The starting design was a nanobody of 120 residues, set against a largely helical face of a bromo domain-containing protein from Soboliphyme baturini.

Target sequence: MVVRPRTEFLLNVVDSLAKKDDLNVFAQPVLEQEVPGYHRIIKKPIDLAAMREKILNFECRSLVSLEQDFMLMISNCLKFNRKNPYYYKYGLRMKEEVGLFC

Starting nanobody: QVQLQESGGGLVQAGGSLRLSCAASGSISSFNVAGWYRQAPGKQRELVAAIISPRTILYANSVKGRFTISRDNAANTVYLQMNSLKPEDTAVYYCNVARLLRAANQEDYWGQGTQVTVSS

The predicted pose of the binder on its target:
Amino acid sequence: MVVRPRTEFLLNVVDSLAKKDDLNVFAQPVLEQEVPGYHRIIKKPIDLAAMREKILNFECRSLVSLEQDFMLMISNCLKFNRKNPYYYKYGLRMKEEVGLFC
Amino acid sequence: QVQLQESGGGLVQAGGSLRLSCAASGSISSFNVAGWYRQAPGKQRELVAAIISPRTILYANSVKGRFTISRDNAANTVYLQMNSLKPEDTAVYYCNVARLLRAANQEDYWGQGTQVTVSS
């Protein structure tokens, strides 16, 4: 498969985000059987693996679109975990450390 | 299962220092979070400090610059160094270790607490 320059660029951005997620909290989707009730509260789930798939399928074709997915990912974490200081602070640290998208 | 036991609390004059220790009954190296909470009479329990990986350390605004959290995985122990203590730091202090999993899934354990009393 030939990877287009824009696709490669966007995948590299996701890889940079993944390096900031050193505990892999955002690496894979939240599974309902592992966290019952998650999808009742979070209507638009998104994770780093899904961001990669959207780039590879040409569903995400711009940095602006990727920024929107990143902000949604963080917003979901903060919404679901608003009373859990560990996830909340981890999510805020993730957002701050990346800097450019916020 | 791990059991946590705090020690090092007590009575201290304002401006003084205390070092809290939290000894675990087993290995804590698999827990990516270690933290300290406190609860004063009539108040809700609040986070004081946490280590969420080597790179993320959090402090409550009221203790920044005065308190230092650390952990020693080889000793299965979490510490809280408390300097420049104030009467408003009076509370029961609780140790916590946790494992953050996917964005919403958490496993954690709590100690029994140790009293810190700071006299004016």

Residues are numbered sequentially along each chain, not by an antibody scheme. The nanobody's CDR3 reached across the target from Val25 and Glu34 to Tyr87, while CDR2 lay by target Asp22, Lys89 and Arg93. Side chains from all three CDRs and the framework met target Tyr86. Every structure and binding outcome described here was predicted by computation, and none was measured. Each step made one mutation in the baseline, the best design up to that point, and was judged against it.

The first step put phenylalanine in place of Leu100, a CDR3 residue that rested against target Leu23, Tyr86 and Tyr87. The variant was predicted to bind far worse. It could not be placed reliably on the target, so its contacts were unknown, but a rigid ring may have fitted poorly in a space that suited branched leucine.

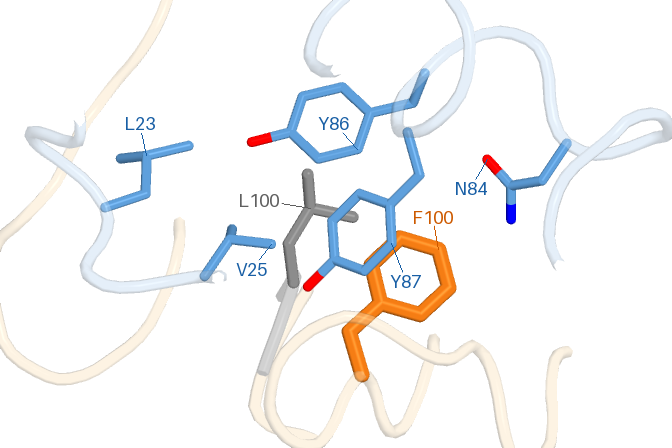
Leu100 (gray) and its phenylalanine replacement (orange), with target residues including Leu23, Tyr86 and Tyr87 (blue). Dashes in these pictures mark polar contacts in a single prediction; the text counts only contacts that most of the models share.

Glutamate in place of Leu100 brought a negative charge to the same leucine and tyrosines of the target. Predicted binding was again far worse, and no dependable pose emerged. A carboxylate is costly to remove from water, and these neighbours probably offered little in return.

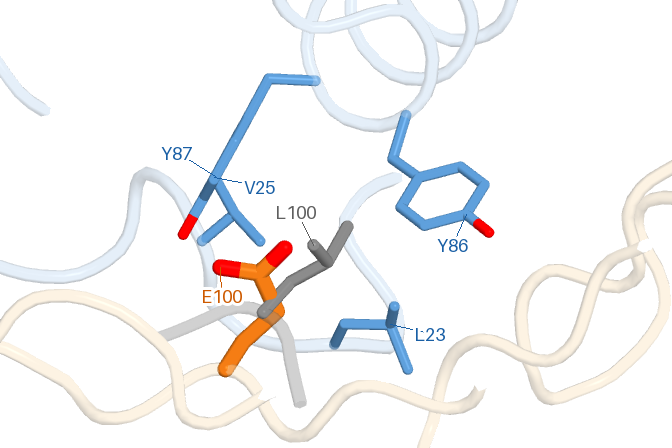
Glutamate in place of Leu100, laid onto the earlier pose beside target Leu23, Val25, Tyr86 and Tyr87.

In CDR2, methionine was tried in place of Ile52, which lay against target Tyr86. This design was predicted to bind about as well as the baseline and was not kept. Methionine touched target Leu23 and Tyr90 as well as Tyr86, but the binder's Asn32 lost its contact with Leu23. The gain and the loss may have offset each other.

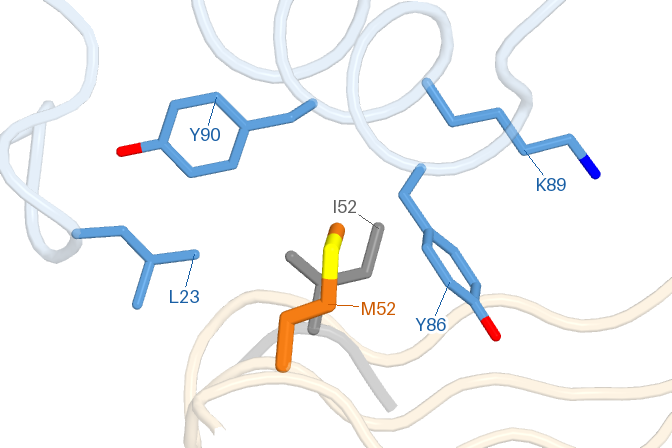
Methionine in place of Ile52, with target Leu23, Tyr86, Lys89 and Tyr90.

Next came serine in place of Asn96, at the base of CDR3, where the asparagine both touched target Tyr86 and hydrogen-bonded to it. The nanobody was predicted to bind much worse, and its position became uncertain. Serine can also form hydrogen bonds, but it was probably too short to reach the tyrosine in the same way.

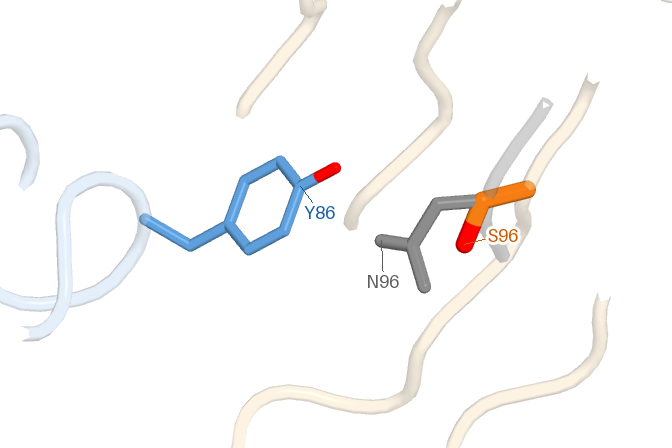
Serine in place of Asn96, with target Tyr86.

Arginine in place of Val33 altered a CDR1 residue that also leaned on target Tyr86. The result was far worse predicted binding. No trustworthy complex was available to inspect, although a long, charged side chain would plausibly be hard to house where a compact valine had met the ring.

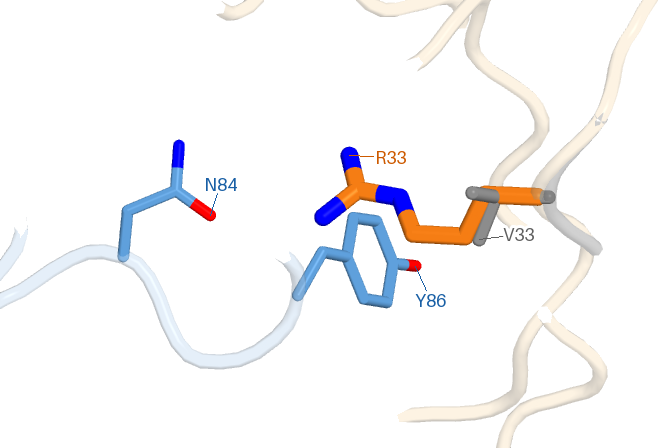
Arginine in place of Val33, superimposed on the earlier pose with target Asn84 and Tyr86.

The following step returned to CDR3, with tyrosine in place of Leu100 among target Leu23, Tyr86 and Tyr87. It too was predicted to bind far worse, with no settled arrangement of the two proteins. The agreement with phenylalanine suggested that aromatic bulk was unwelcome here, with or without a hydroxyl group.

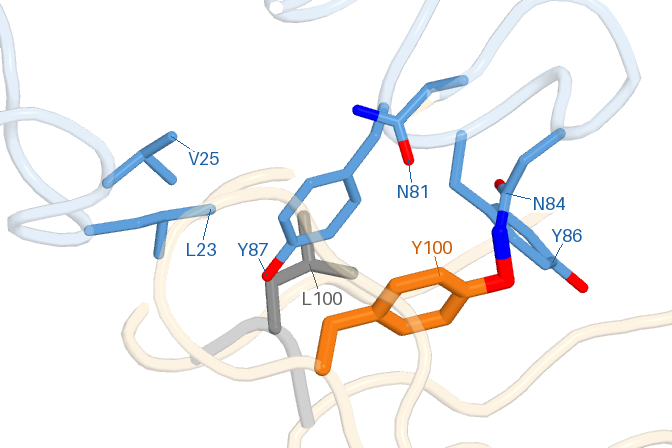
Tyrosine in place of Leu100, with target residues including Leu23, Asn81, Tyr86 and Tyr87.

Tyrosine was then put in place of Arg55 in CDR2. The arginine had formed salt bridges with target Asp22 and Glu97 and a hydrogen bond to the backbone of Lys20, while lying near the like charge of target Arg93. Predicted binding was essentially unchanged, and the baseline stood. The tyrosine only grazed Asp22 and Arg93, and the binder's Ile52 gained a contact with target Lys89. The salt bridges may have been worth little on balance, given the repulsion that came with them.

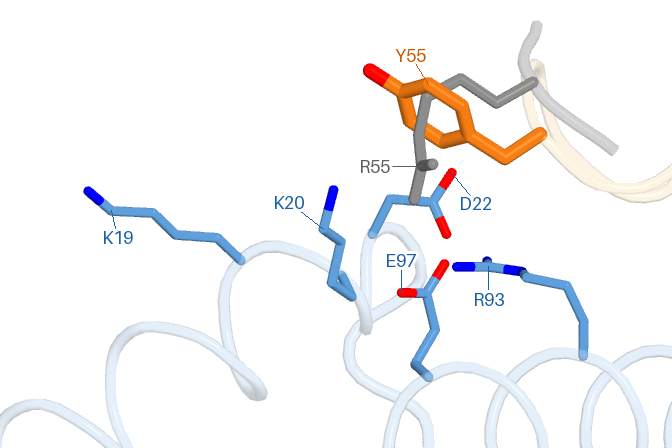
Tyrosine in place of Arg55, with target residues including Lys20, Asp22, Arg93 and Glu97.

Leucine in place of Arg102 replaced a CDR3 side chain that paired with target Glu34 and hydrogen-bonded to the backbone of target Pro29. This variant was predicted to bind far worse and found no reliable placement. One reading was that a purely hydrophobic side chain did not suit this polar spot, or altered the shape of the loop.

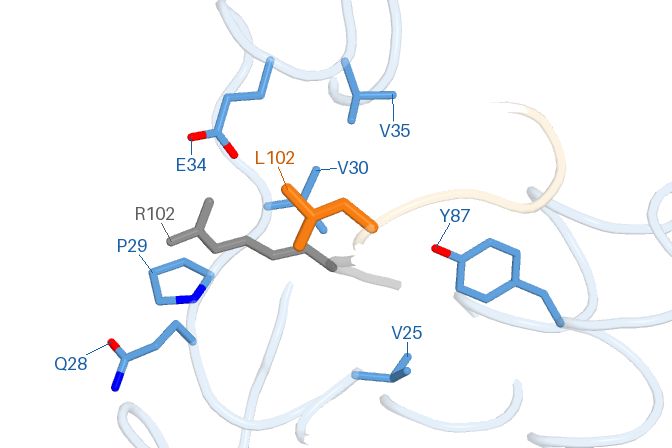
Leucine in place of Arg102, laid onto the earlier pose near target Pro29, Val30, Glu34 and Tyr87.

With isoleucine in place of Ala50, a larger hydrophobic group took over a CDR2 contact with target Tyr86. The prediction was for much worse binding, and the pose was left in doubt. Alanine's methyl group already reached the tyrosine, so the added carbons probably crowded it.

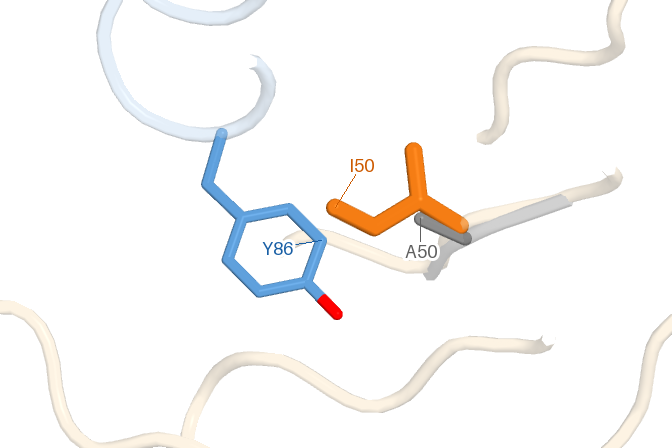
Isoleucine in place of Ala50, overlaid on the earlier pose with target Tyr86.

Another CDR2 step set glycine in place of Thr56, which lay against target Arg93 and hydrogen-bonded to it. The design was predicted to bind far worse. No convincing complex was obtained, and either the missing side chain or a looser backbone could have been responsible.

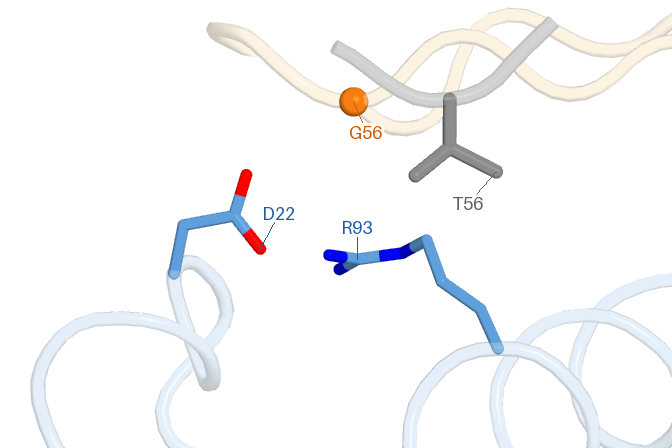
Glycine in place of Thr56, with target Asp22 and Arg93.

Lysine was introduced in place of Gly35, at the end of CDR1, where the glycine made only glancing contact with target Tyr86. Far worse binding was predicted, without a credible pose. The absence of a side chain may have been what left room for the tyrosine, and lysine would have brought both bulk and charge into that space.

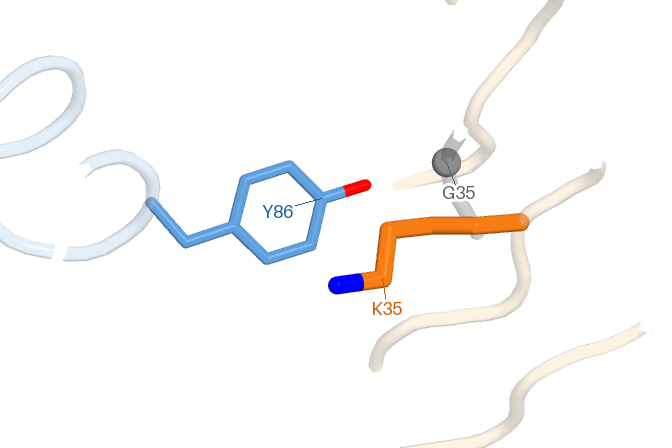
Lysine in place of Gly35, with target Tyr86.

The baseline was still the starting design when lysine was tried in place of Asn105, a CDR3 residue whose backbone hydrogen-bonded to target Tyr87. The variant was predicted to bind better and became the new baseline. It kept the backbone bond, while the lysine lay along target Glu34 and Val35 and formed a salt bridge with Glu34. The likely benefit was a side chain long enough to reach an opposite charge without sacrificing an existing contact.

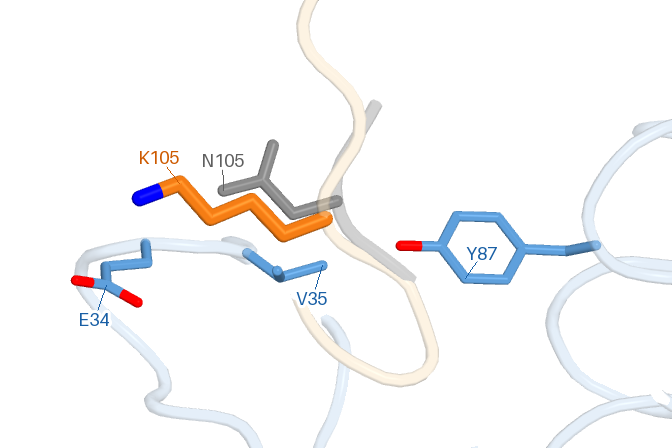
Lysine in place of Asn105, with target Glu34, Val35 and Tyr87.

On this background, alanine in place of Leu100 shortened the side chain that met target Leu23, Tyr86 and Tyr87. The nanobody was predicted to bind far worse and could not be positioned with confidence. Alanine presumably left a hydrophobic gap. Together with the aromatic and charged replacements, it pointed to a need for leucine's size and shape as well as its nonpolar character.

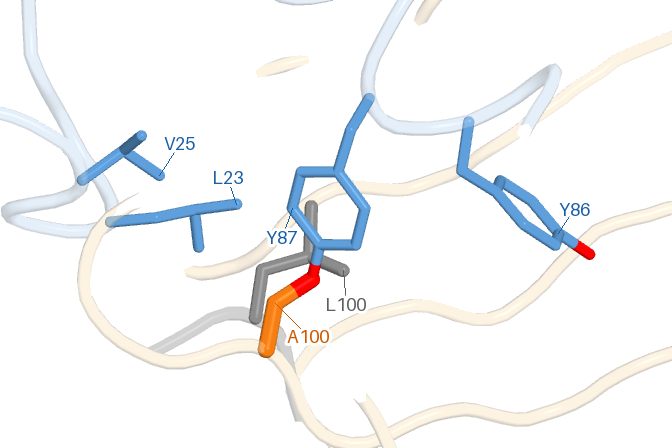
Alanine in place of Leu100, with target Leu23, Val25, Tyr86 and Tyr87.

Glycine in place of Ser53 changed a CDR2 residue that only brushed target Leu23. This design was predicted to bind far better, and the mutation joined Lys105 in the baseline. Glycine made equally slight contact with Leu23, but the neighbouring Ile52 of the binder now reached target Tyr90. That contact alone hardly explained so large a gain, since methionine at position 52 had also reached Tyr90. Glycine may have allowed a backbone turn that seated the loop more comfortably.

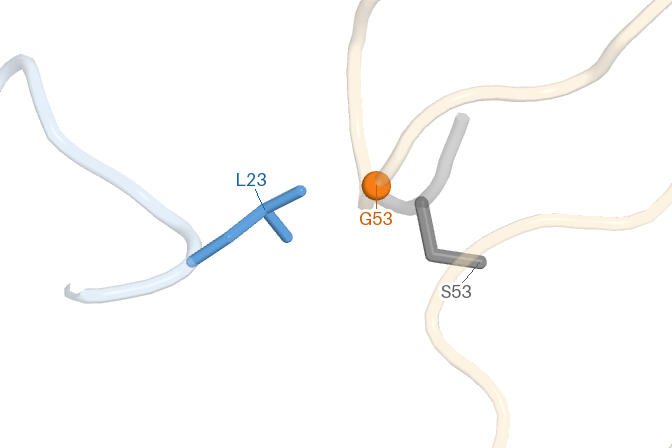
Glycine in place of Ser53, with target Leu23.

Asparagine was then put in place of Arg102, which in this baseline formed a salt bridge with target Glu34. Better binding was predicted, and the mutation was carried forward. The backbone of Asn102 hydrogen-bonded to target Tyr87, the binder's Leu101 gave up its own backbone bond to that residue, and its Ala104 gained a contact with target Val30. A small rearrangement of CDR3 thus seemed to outweigh the salt bridge. The contrast with leucine suggested that polarity or backbone preference mattered more here than charge, although the two were tested on different baselines.

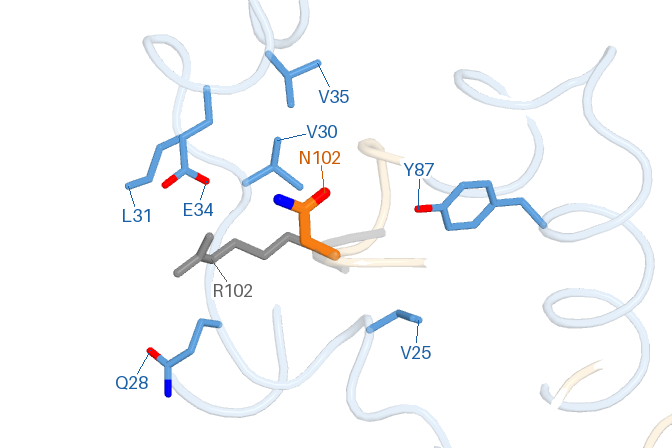
Asparagine in place of Arg102, with target residues including Val30, Glu34 and Tyr87.

Threonine in place of Val33 exchanged a methyl group for a hydroxyl in a CDR1 side chain resting on target Tyr86. It was predicted to bind neither better nor worse, so valine stayed. Threonine preserved the contact, while the binder's Leu58 gained one with target Pro85 and its Tyr37 lost a hydrogen bond to Tyr86. Unlike arginine, threonine has nearly the shape of valine, which probably explained why it was tolerated.

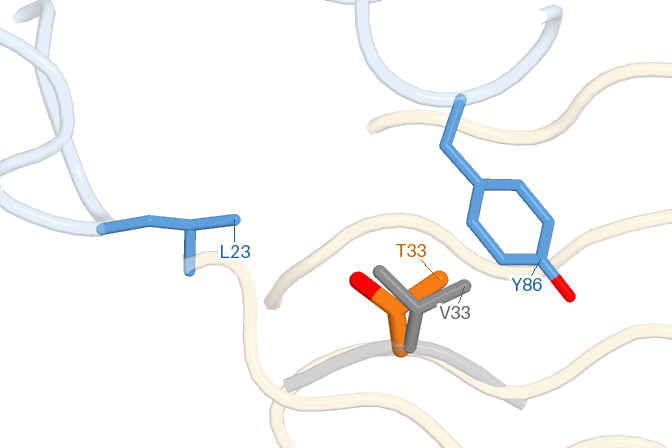
Threonine in place of Val33, with target Leu23 and Tyr86.

The best design overall carried glycine in place of Ser53, asparagine in place of Arg102 and lysine in place of Asn105. It was predicted to bind far better than the starting nanobody, and its interface was modelled with confidence. In that model Lys105 retained its backbone bond to target Tyr87 but no longer paired with Glu34, so the lasting value of that salt bridge was uncertain.

Final nanobody: QVQLQESGGGLVQAGGSLRLSCAASGSISSFNVAGWYRQAPGKQRELVAAIIGPRTILYANSVKGRFTISRDNAANTVYLQMNSLKPEDTAVYYCNVARLLNAAKQEDYWGQGTQVTVSS

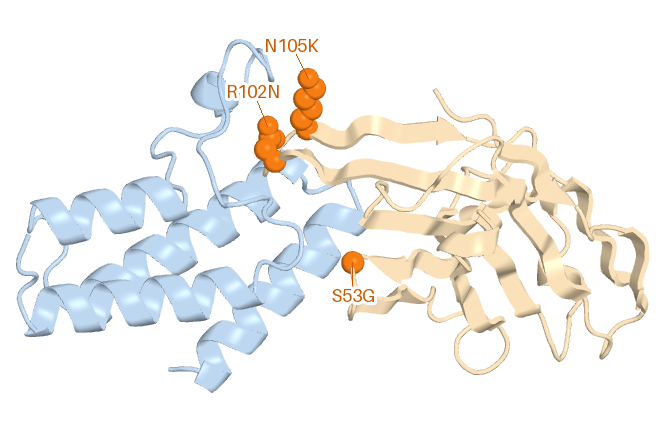
The whole final complex, with the target in pale blue, the nanobody in pale orange and the side chains that differ from the start as orange spheres.

Taken together, the predictions favored a binder that fitted closely around target Tyr86. On the nanobody this meant a compact valine or threonine at position 33, glycine at 35, alanine at 50 and a hydrogen-bonding asparagine at 96, with leucine at 100 spanning target Leu23, Tyr86 and Tyr87. In CDR2 they favored Thr56 against target Arg93 and glycine at 53, while positions 52 and 55 each tolerated the alternative tried. In CDR3 they favored a small polar residue at 102 and lysine at 105, both bonded to target Tyr87 through the backbone. The changes to avoid, by the same predictions, were added bulk or charge around Tyr86, shorter side chains at binder positions 56, 96 and 100, and a hydrophobic leucine at 102.